A tyrosine on a β-strand, with arginine, lysine and phenylalanine side chains nearby, marked the site on galectin-1-like isoform X3 from Acipenser ruthenus against which a 69-residue minibinder was modelled. All structures and outcomes described here were computed, and none was measured in an experiment.

Target sequence: MLLLWYERRCINKYLEIQNGISEDIHHRFCIDLGKDSNELALHFNPRFHDDAAGTVIVCNSKRGGCWGSEQRDHNFPFEKGATIKLTVKVLGDCFEIELPNEHIVAFPNHLSLDKITYIRVKGDLKVTSFKFE

Starting binder sequence: MSRIEIEETKDGIVLRIIEEDDILDIALDPEGEVMLDFVPDETGEAYLLTIRHNGRVVAVVRVSASILE

This is the structural model for those sequences.
Amino acid sequence: MLLLWYERRCINKYLEIQNGISEDIHHRFCIDLGKDSNELALHFNPRFHDDAAGTVIVCNSKRGGCWGSEQRDHNFPFEKGATIKLTVKVLGDCFEIELPNEHIVAFPNHLSLDKITYIRVKGDLKVTSFKFE
Amino acid sequence: MSRIEIEETKDGIVLRIIEEDDILDIALDPEGEVMLDFVPDETGEAYLLTIRHNGRVVAVVRVSASILE
């Protein structure tokens, strides 16, 4: 009997978002996935103007209203005024965020949250497509 | 298959809730903060889905728990 996960792609949930980024975006946008505003398994936060790094993607988690340790990724394929597609794969023990240039940001599920019941998209952008399956 | 989508239509942007063959469209302003919050009901078989735009509730919809499975 072949193992069912032999295909290597066990995806528990799949989030796909298309956004129009404003030409006037000054700072940042975020996608939050979690249980509520105090319990975020993923805070995905591209920053156009980070005080330390300029452009950077910041990922974090939030537990009990308290931020965890930041993960920073300097592969920043976002441009002001562009329409972009982001794909977030919820894999149980981690998240994989596929960027528009096909680079993948991986972030551990530090909260070990088994179900996403809270989704937030914020920033100077227009959501033009969203799928959560 | 149960799912939630945002789609651009001829009349604007809608948040579409699809459960089996039932479709519910909710008009949505695409600019600003969009938030979805699922709170289980007392039965455990459904969620109350609250949809907020810029902090204001724009809809509360009862959806089958299967939408998150």

The starting binder, the first lead, paired backbone to backbone with two stretches of the target. Its first strand ran along target Phe130 and Phe132, and its fourth along target Thr117, Ile119 and Val121.

Ile13Tyr with Met35Phe was predicted to be severely damaging. In the binder, Ile13 on strand 2 had grazed target Val127 and Thr128, while Met35 on strand 4 had rested against target Tyr118 and Arg120. The variant had no reliable pose. Either ring may have been too bulky, and neither was kept.

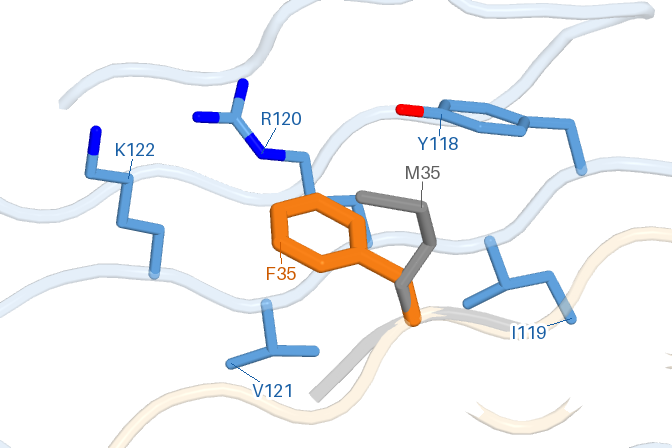
Met35Phe overlaid on the earlier pose near target Tyr118 and Arg120, with the old side chain gray, the new one orange and target residues blue. Dashes in these pictures mark polar contacts in a single prediction; the text follows the consensus of the predictions, so the two can differ.

Glu31Arg with Asp37His was expected to enhance affinity greatly, and this design became the current lead. Binder loop residue 31 gave up a salt bridge to target Lys126 for a glancing contact with target Leu125. On strand 4, His37 stayed against target Tyr118, as the aspartate had, and added a hydrogen bond to the backbone of target Lys35. That bond plausibly helped, although neither mutation was tested alone.

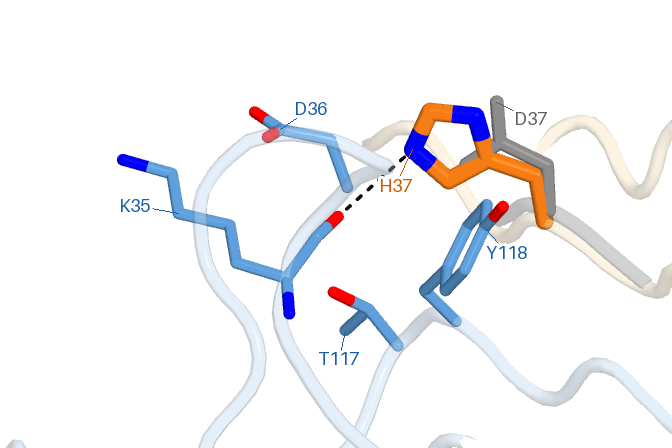
Asp37His beside target Lys35, Asp36 and Tyr118.

For Ile4Val with His37Arg, the predicted effect was strongly negative. Binder Ile4 on strand 1 had shared a backbone hydrogen bond with target Phe132, and His37 had bridged target Lys35 and Tyr118. No dependable complex emerged. A long, charged arginine might fit poorly where a compact ring had sat, but the valine could also have been responsible.

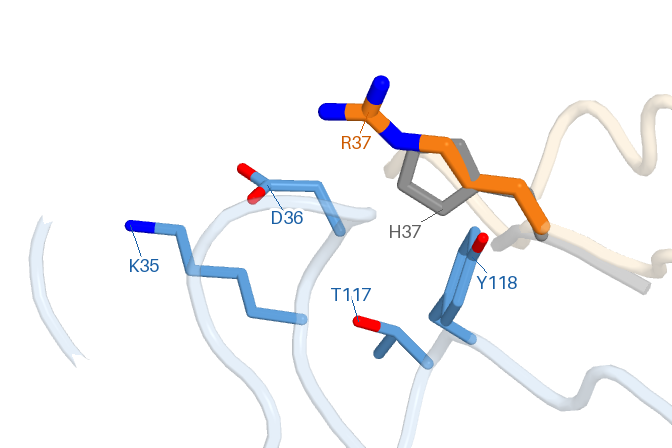
His37Arg with target Lys35, Asp36 and Tyr118.

Phe38Lys alone was expected to reduce affinity sharply. Binder Phe38 on strand 4 had lain against target Thr117 and bonded to its backbone, whereas the lysine variant could not be placed with confidence. The ring's packing probably helped hold this end of the strand pairing.

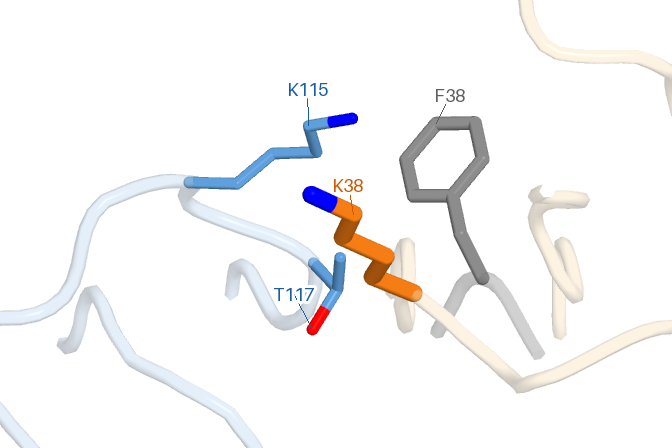
Phe38Lys superimposed on the earlier pose, near target Lys115 and Thr117.

Leu68Gln and Glu69Lys, in the binder's tail, were together predicted to be highly damaging. Leu68 had touched target Lys115 and Phe132, and Glu69 had made a backbone hydrogen bond with target Lys13. The binding mode became uncertain, perhaps through loss of a nonpolar contact, the charge reversal near target lysines, or both.

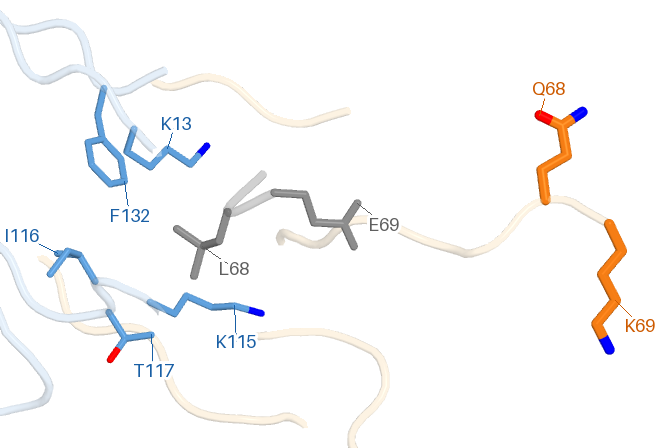
Leu68Gln and Glu69Lys on the earlier pose, with target Lys13, Lys115 and Phe132.

Glu8Asp with Glu33Phe had a large negative predicted effect. Binder Glu8 on strand 1 had formed a salt bridge with target Lys126. Loop residue Glu33 had formed another with target Arg120 while lying against Lys122. Shortening one acid and removing the other may have spoiled the match to this basic patch, and no convincing pose remained.

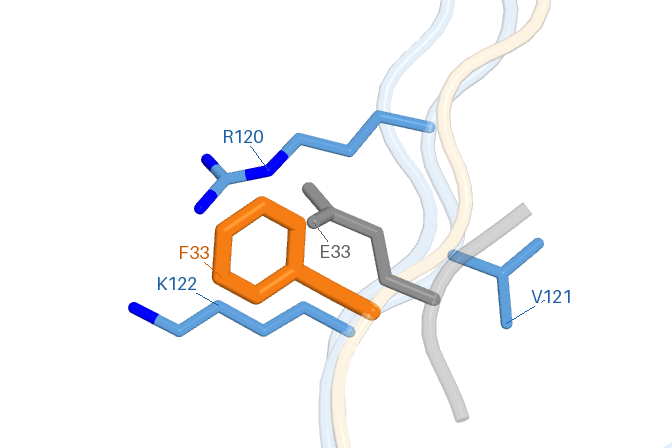
Glu33Phe next to target Arg120 and Lys122.

The design carrying Ile4Gln and Glu69Gln was expected to lose much affinity. The replaced binder residues had made backbone hydrogen bonds with target Phe132 and Lys13, respectively. Glutamine could in principle keep both, so those contacts did not explain why the variant lacked a trustworthy pose.

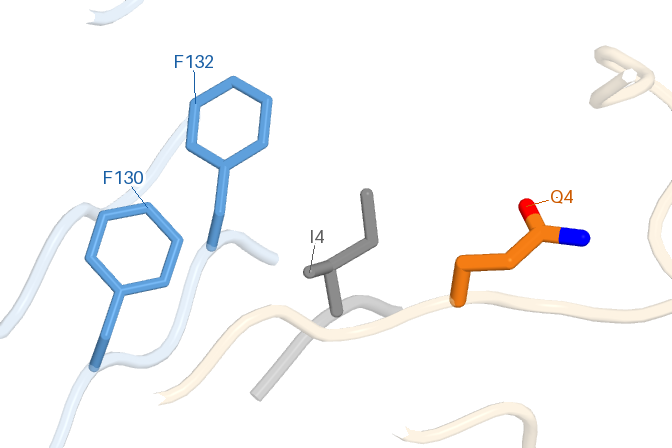
Ile4Gln laid over the earlier pose, beside target Phe130 and Phe132.

Ile4Val with Glu69Asp was predicted to be very damaging. Binder Val4 touched target Phe130 but lacked the backbone bond to Phe132. Asp69 kept its bond to target Lys13, while binder Ile67 lost its own. The missing bonds may have outweighed relief of a repulsion between binder Glu5 and target Glu133, though the two mutations' shares were unclear.

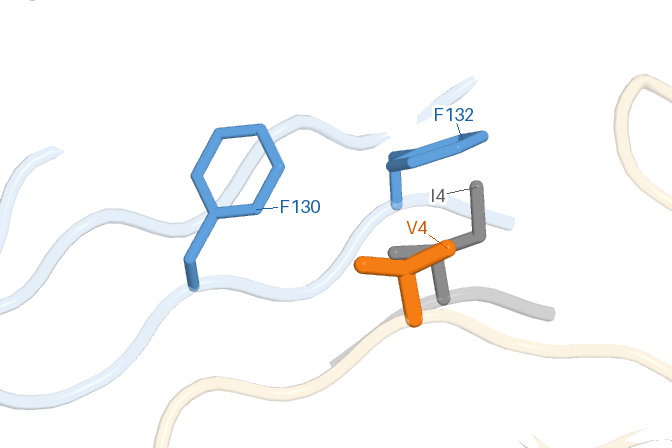
Ile4Val alongside target Phe130 and Phe132.

Combining Phe38Gln with Leu68Gln was expected to reduce affinity substantially. Both put polar amides in place of hydrophobic binder side chains, which had covered target Thr117 in the first case and Lys115 and Phe132 in the second. The complex could not be modelled reliably, consistent with a need for nonpolar packing at this end.

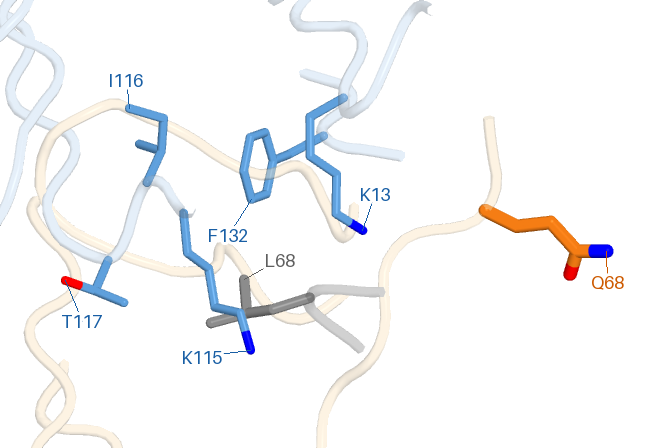
Leu68Gln set on the earlier pose, among target Lys115, Thr117 and Phe132.

The predicted effect of Phe38Ile was strongly negative. Binder Phe38's packing and backbone bond with target Thr117 gave way to an unresolved pose. Since isoleucine is hydrophobic and suits strands, this result and the lysine one suggested that the ring's size or flat shape mattered.

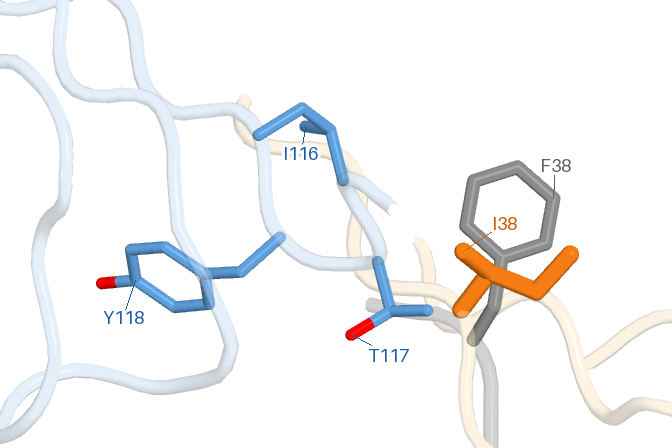
Phe38Ile overlaid on the earlier pose, by target Ile116, Thr117 and Tyr118.

Glu33Lys with Glu69Asp was predicted to be severely damaging. Without a credible pose, neither binder residue 33's salt bridge to target Arg120 nor residue 69's bond to target Lys13 could be followed. A lysine facing target Arg120 and Lys122 would probably be repelled, although it was not tested separately.

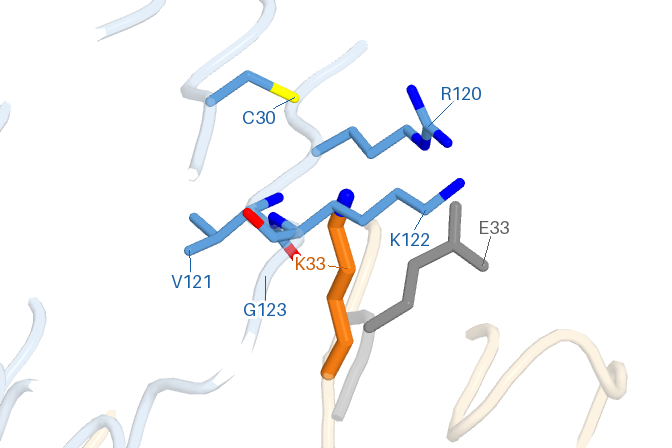
Glu33Lys placed on the earlier pose, near target Arg120 and Lys122.

Met35Glu was predicted to be advantageous, and it joined Arg31 and His37 in the current lead. In the preceding lead, binder Met35 had simply leaned on target Tyr118. Glutamate preserved that contact, hydrogen-bonded to the tyrosine and reached target Arg120. An acid appeared to suit this pairing of a hydroxyl and a positive charge. Elsewhere, binder Glu5 no longer sat close to target Glu133.

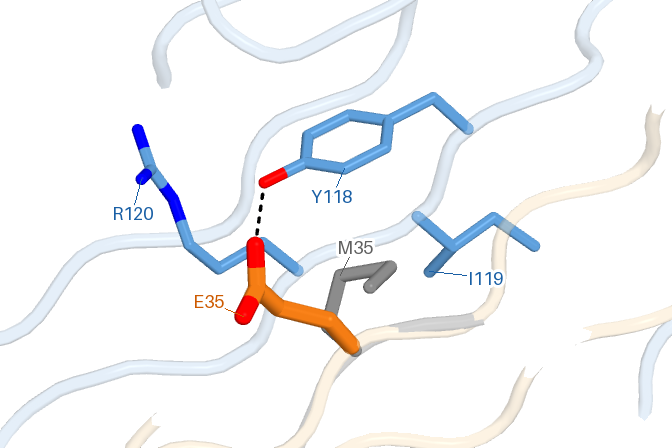
Met35Glu with target Tyr118, Ile119 and Arg120.

Ile4Leu with Pro30Ala had a positive predicted effect, and both entered the current lead. Binder loop residue Ala30 kept proline's backbone bond to target Val127 but not its contact with Lys126, and the pose shifted. On strand 1, Leu4 had no lasting target contact, and Ile6 left target Val127 and Phe130. Strand 3 took over, with binder Ile23 against target Lys131 and Glu133 and binder Leu24 bonded to the backbone of target Phe132. Removing proline's rigid ring may have let the loop accommodate this pairing.

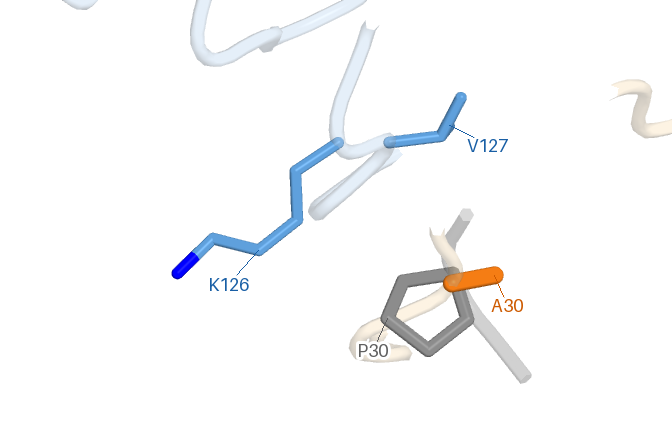
Pro30Ala beside target Lys126 and Val127.

Leu4Ile with Glu69Asp was predicted to be tolerated, leaving the current lead in place. Binder residue 4 had no persistent target contact in either form. Asp69 exchanged the backbone bond with target Lys13 for a salt bridge to target Lys115, possibly an even trade.

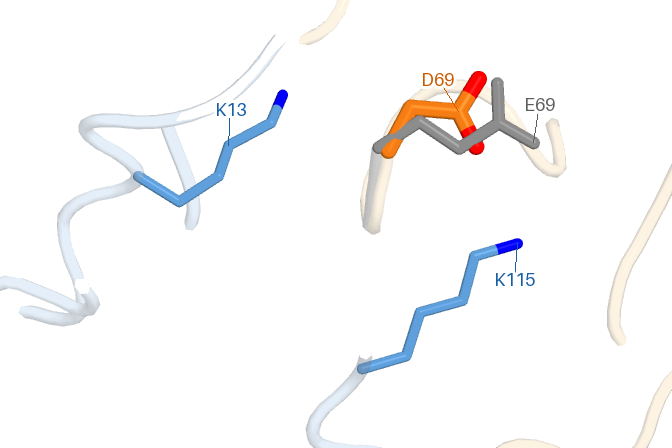
Glu69Asp with target Lys13 and Lys115.

Leu4Ile with Val57Glu was expected to leave affinity about the same, and was not carried forward. Neither binder position, on strands 1 and 6, engaged the target consistently before or after, which probably accounted for the indifference.

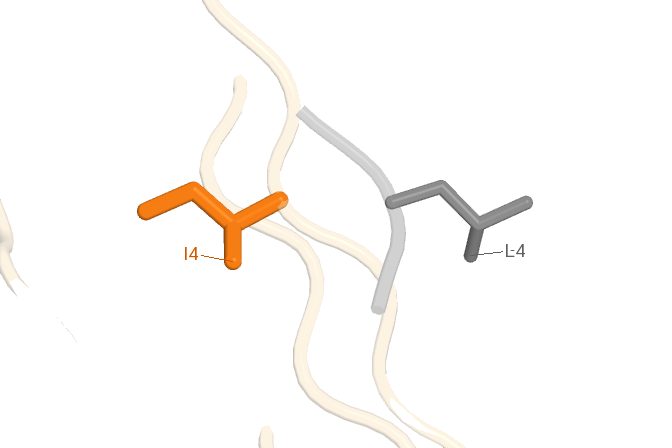
Leu4Ile, with no target residue near enough to be drawn.

Ala30Pro alone was expected to reduce affinity. The binder's proline lay against target Lys126 and Val127 but lacked alanine's backbone bond to Val127. The pose shifted back: binder Ile23 and Leu24 lost contacts along target Lys131 to Glu133, while Leu4 and Ile6 met target Phe130. This reversal pointed to position 30 as the switch between the two arrangements.

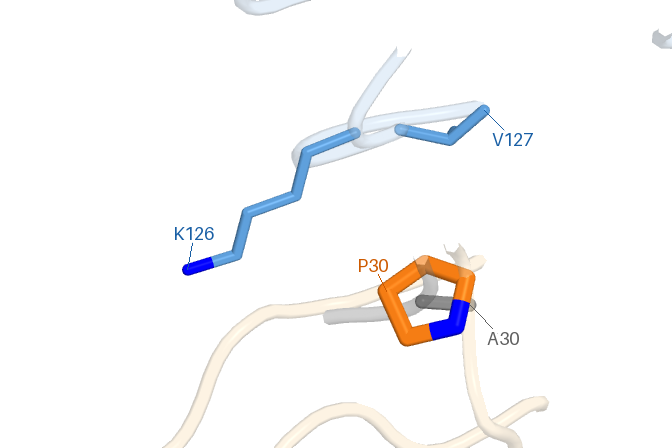
Ala30Pro next to target Lys126 and Val127.

For Ala30Pro with His37Leu, the predicted effect was negative. The same exchange of strand 3 contacts for strand 1 contacts appeared. Binder Leu37 touched target Asp36 and Tyr118 but offered no hydrogen bond to target Lys35. Because proline alone had produced a similar outcome, leucine's own effect remained uncertain.

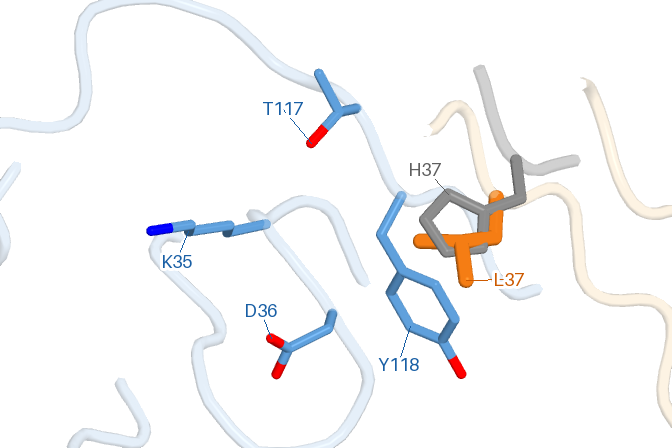
His37Leu among target Lys35, Asp36 and Tyr118.

The best design overall carried Ile4Leu, Pro30Ala, Glu31Arg, Met35Glu and Asp37His. Its interface was confidently modelled, and it was predicted to be a large improvement on the start.

Final binder sequence: MSRLEIEETKDGIVLRIIEEDDILDIALDARGEVELHFVPDETGEAYLLTIRHNGRVVAVVRVSASILE

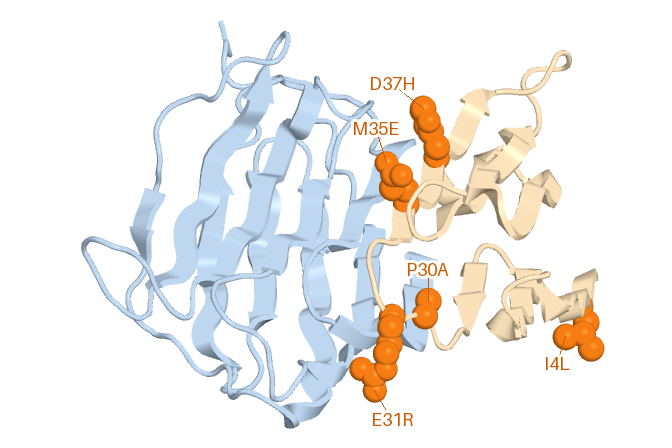
The final complex, with the target pale blue, the binder pale orange and side chains that differ from the start as orange spheres.

The predictions favored a binder that paired with both target stretches: Leu24, Ile26 and Leu28 along target Phe132, Phe130 and Thr128, and Val34, Leu36 and Phe38 along target Val121, Ile119 and Thr117. These hydrophobic side chains together covered target Ile119, Val127, Phe130 and Phe132. Within the binder, the preferred residues were phenylalanine at 38, alanine at 30 and glutamate at 35, facing target Tyr118 and Arg120. Support for a hydrogen-bonding histidine at 37, arginine at 31, an acid at 33 and leucine at 68 came only from paired mutations. The choices to avoid were proline at 30, lysine or isoleucine at 38 and, less certainly, a positive charge at 33 or 37, an aromatic ring at 33 or 35, or a polar residue at 68.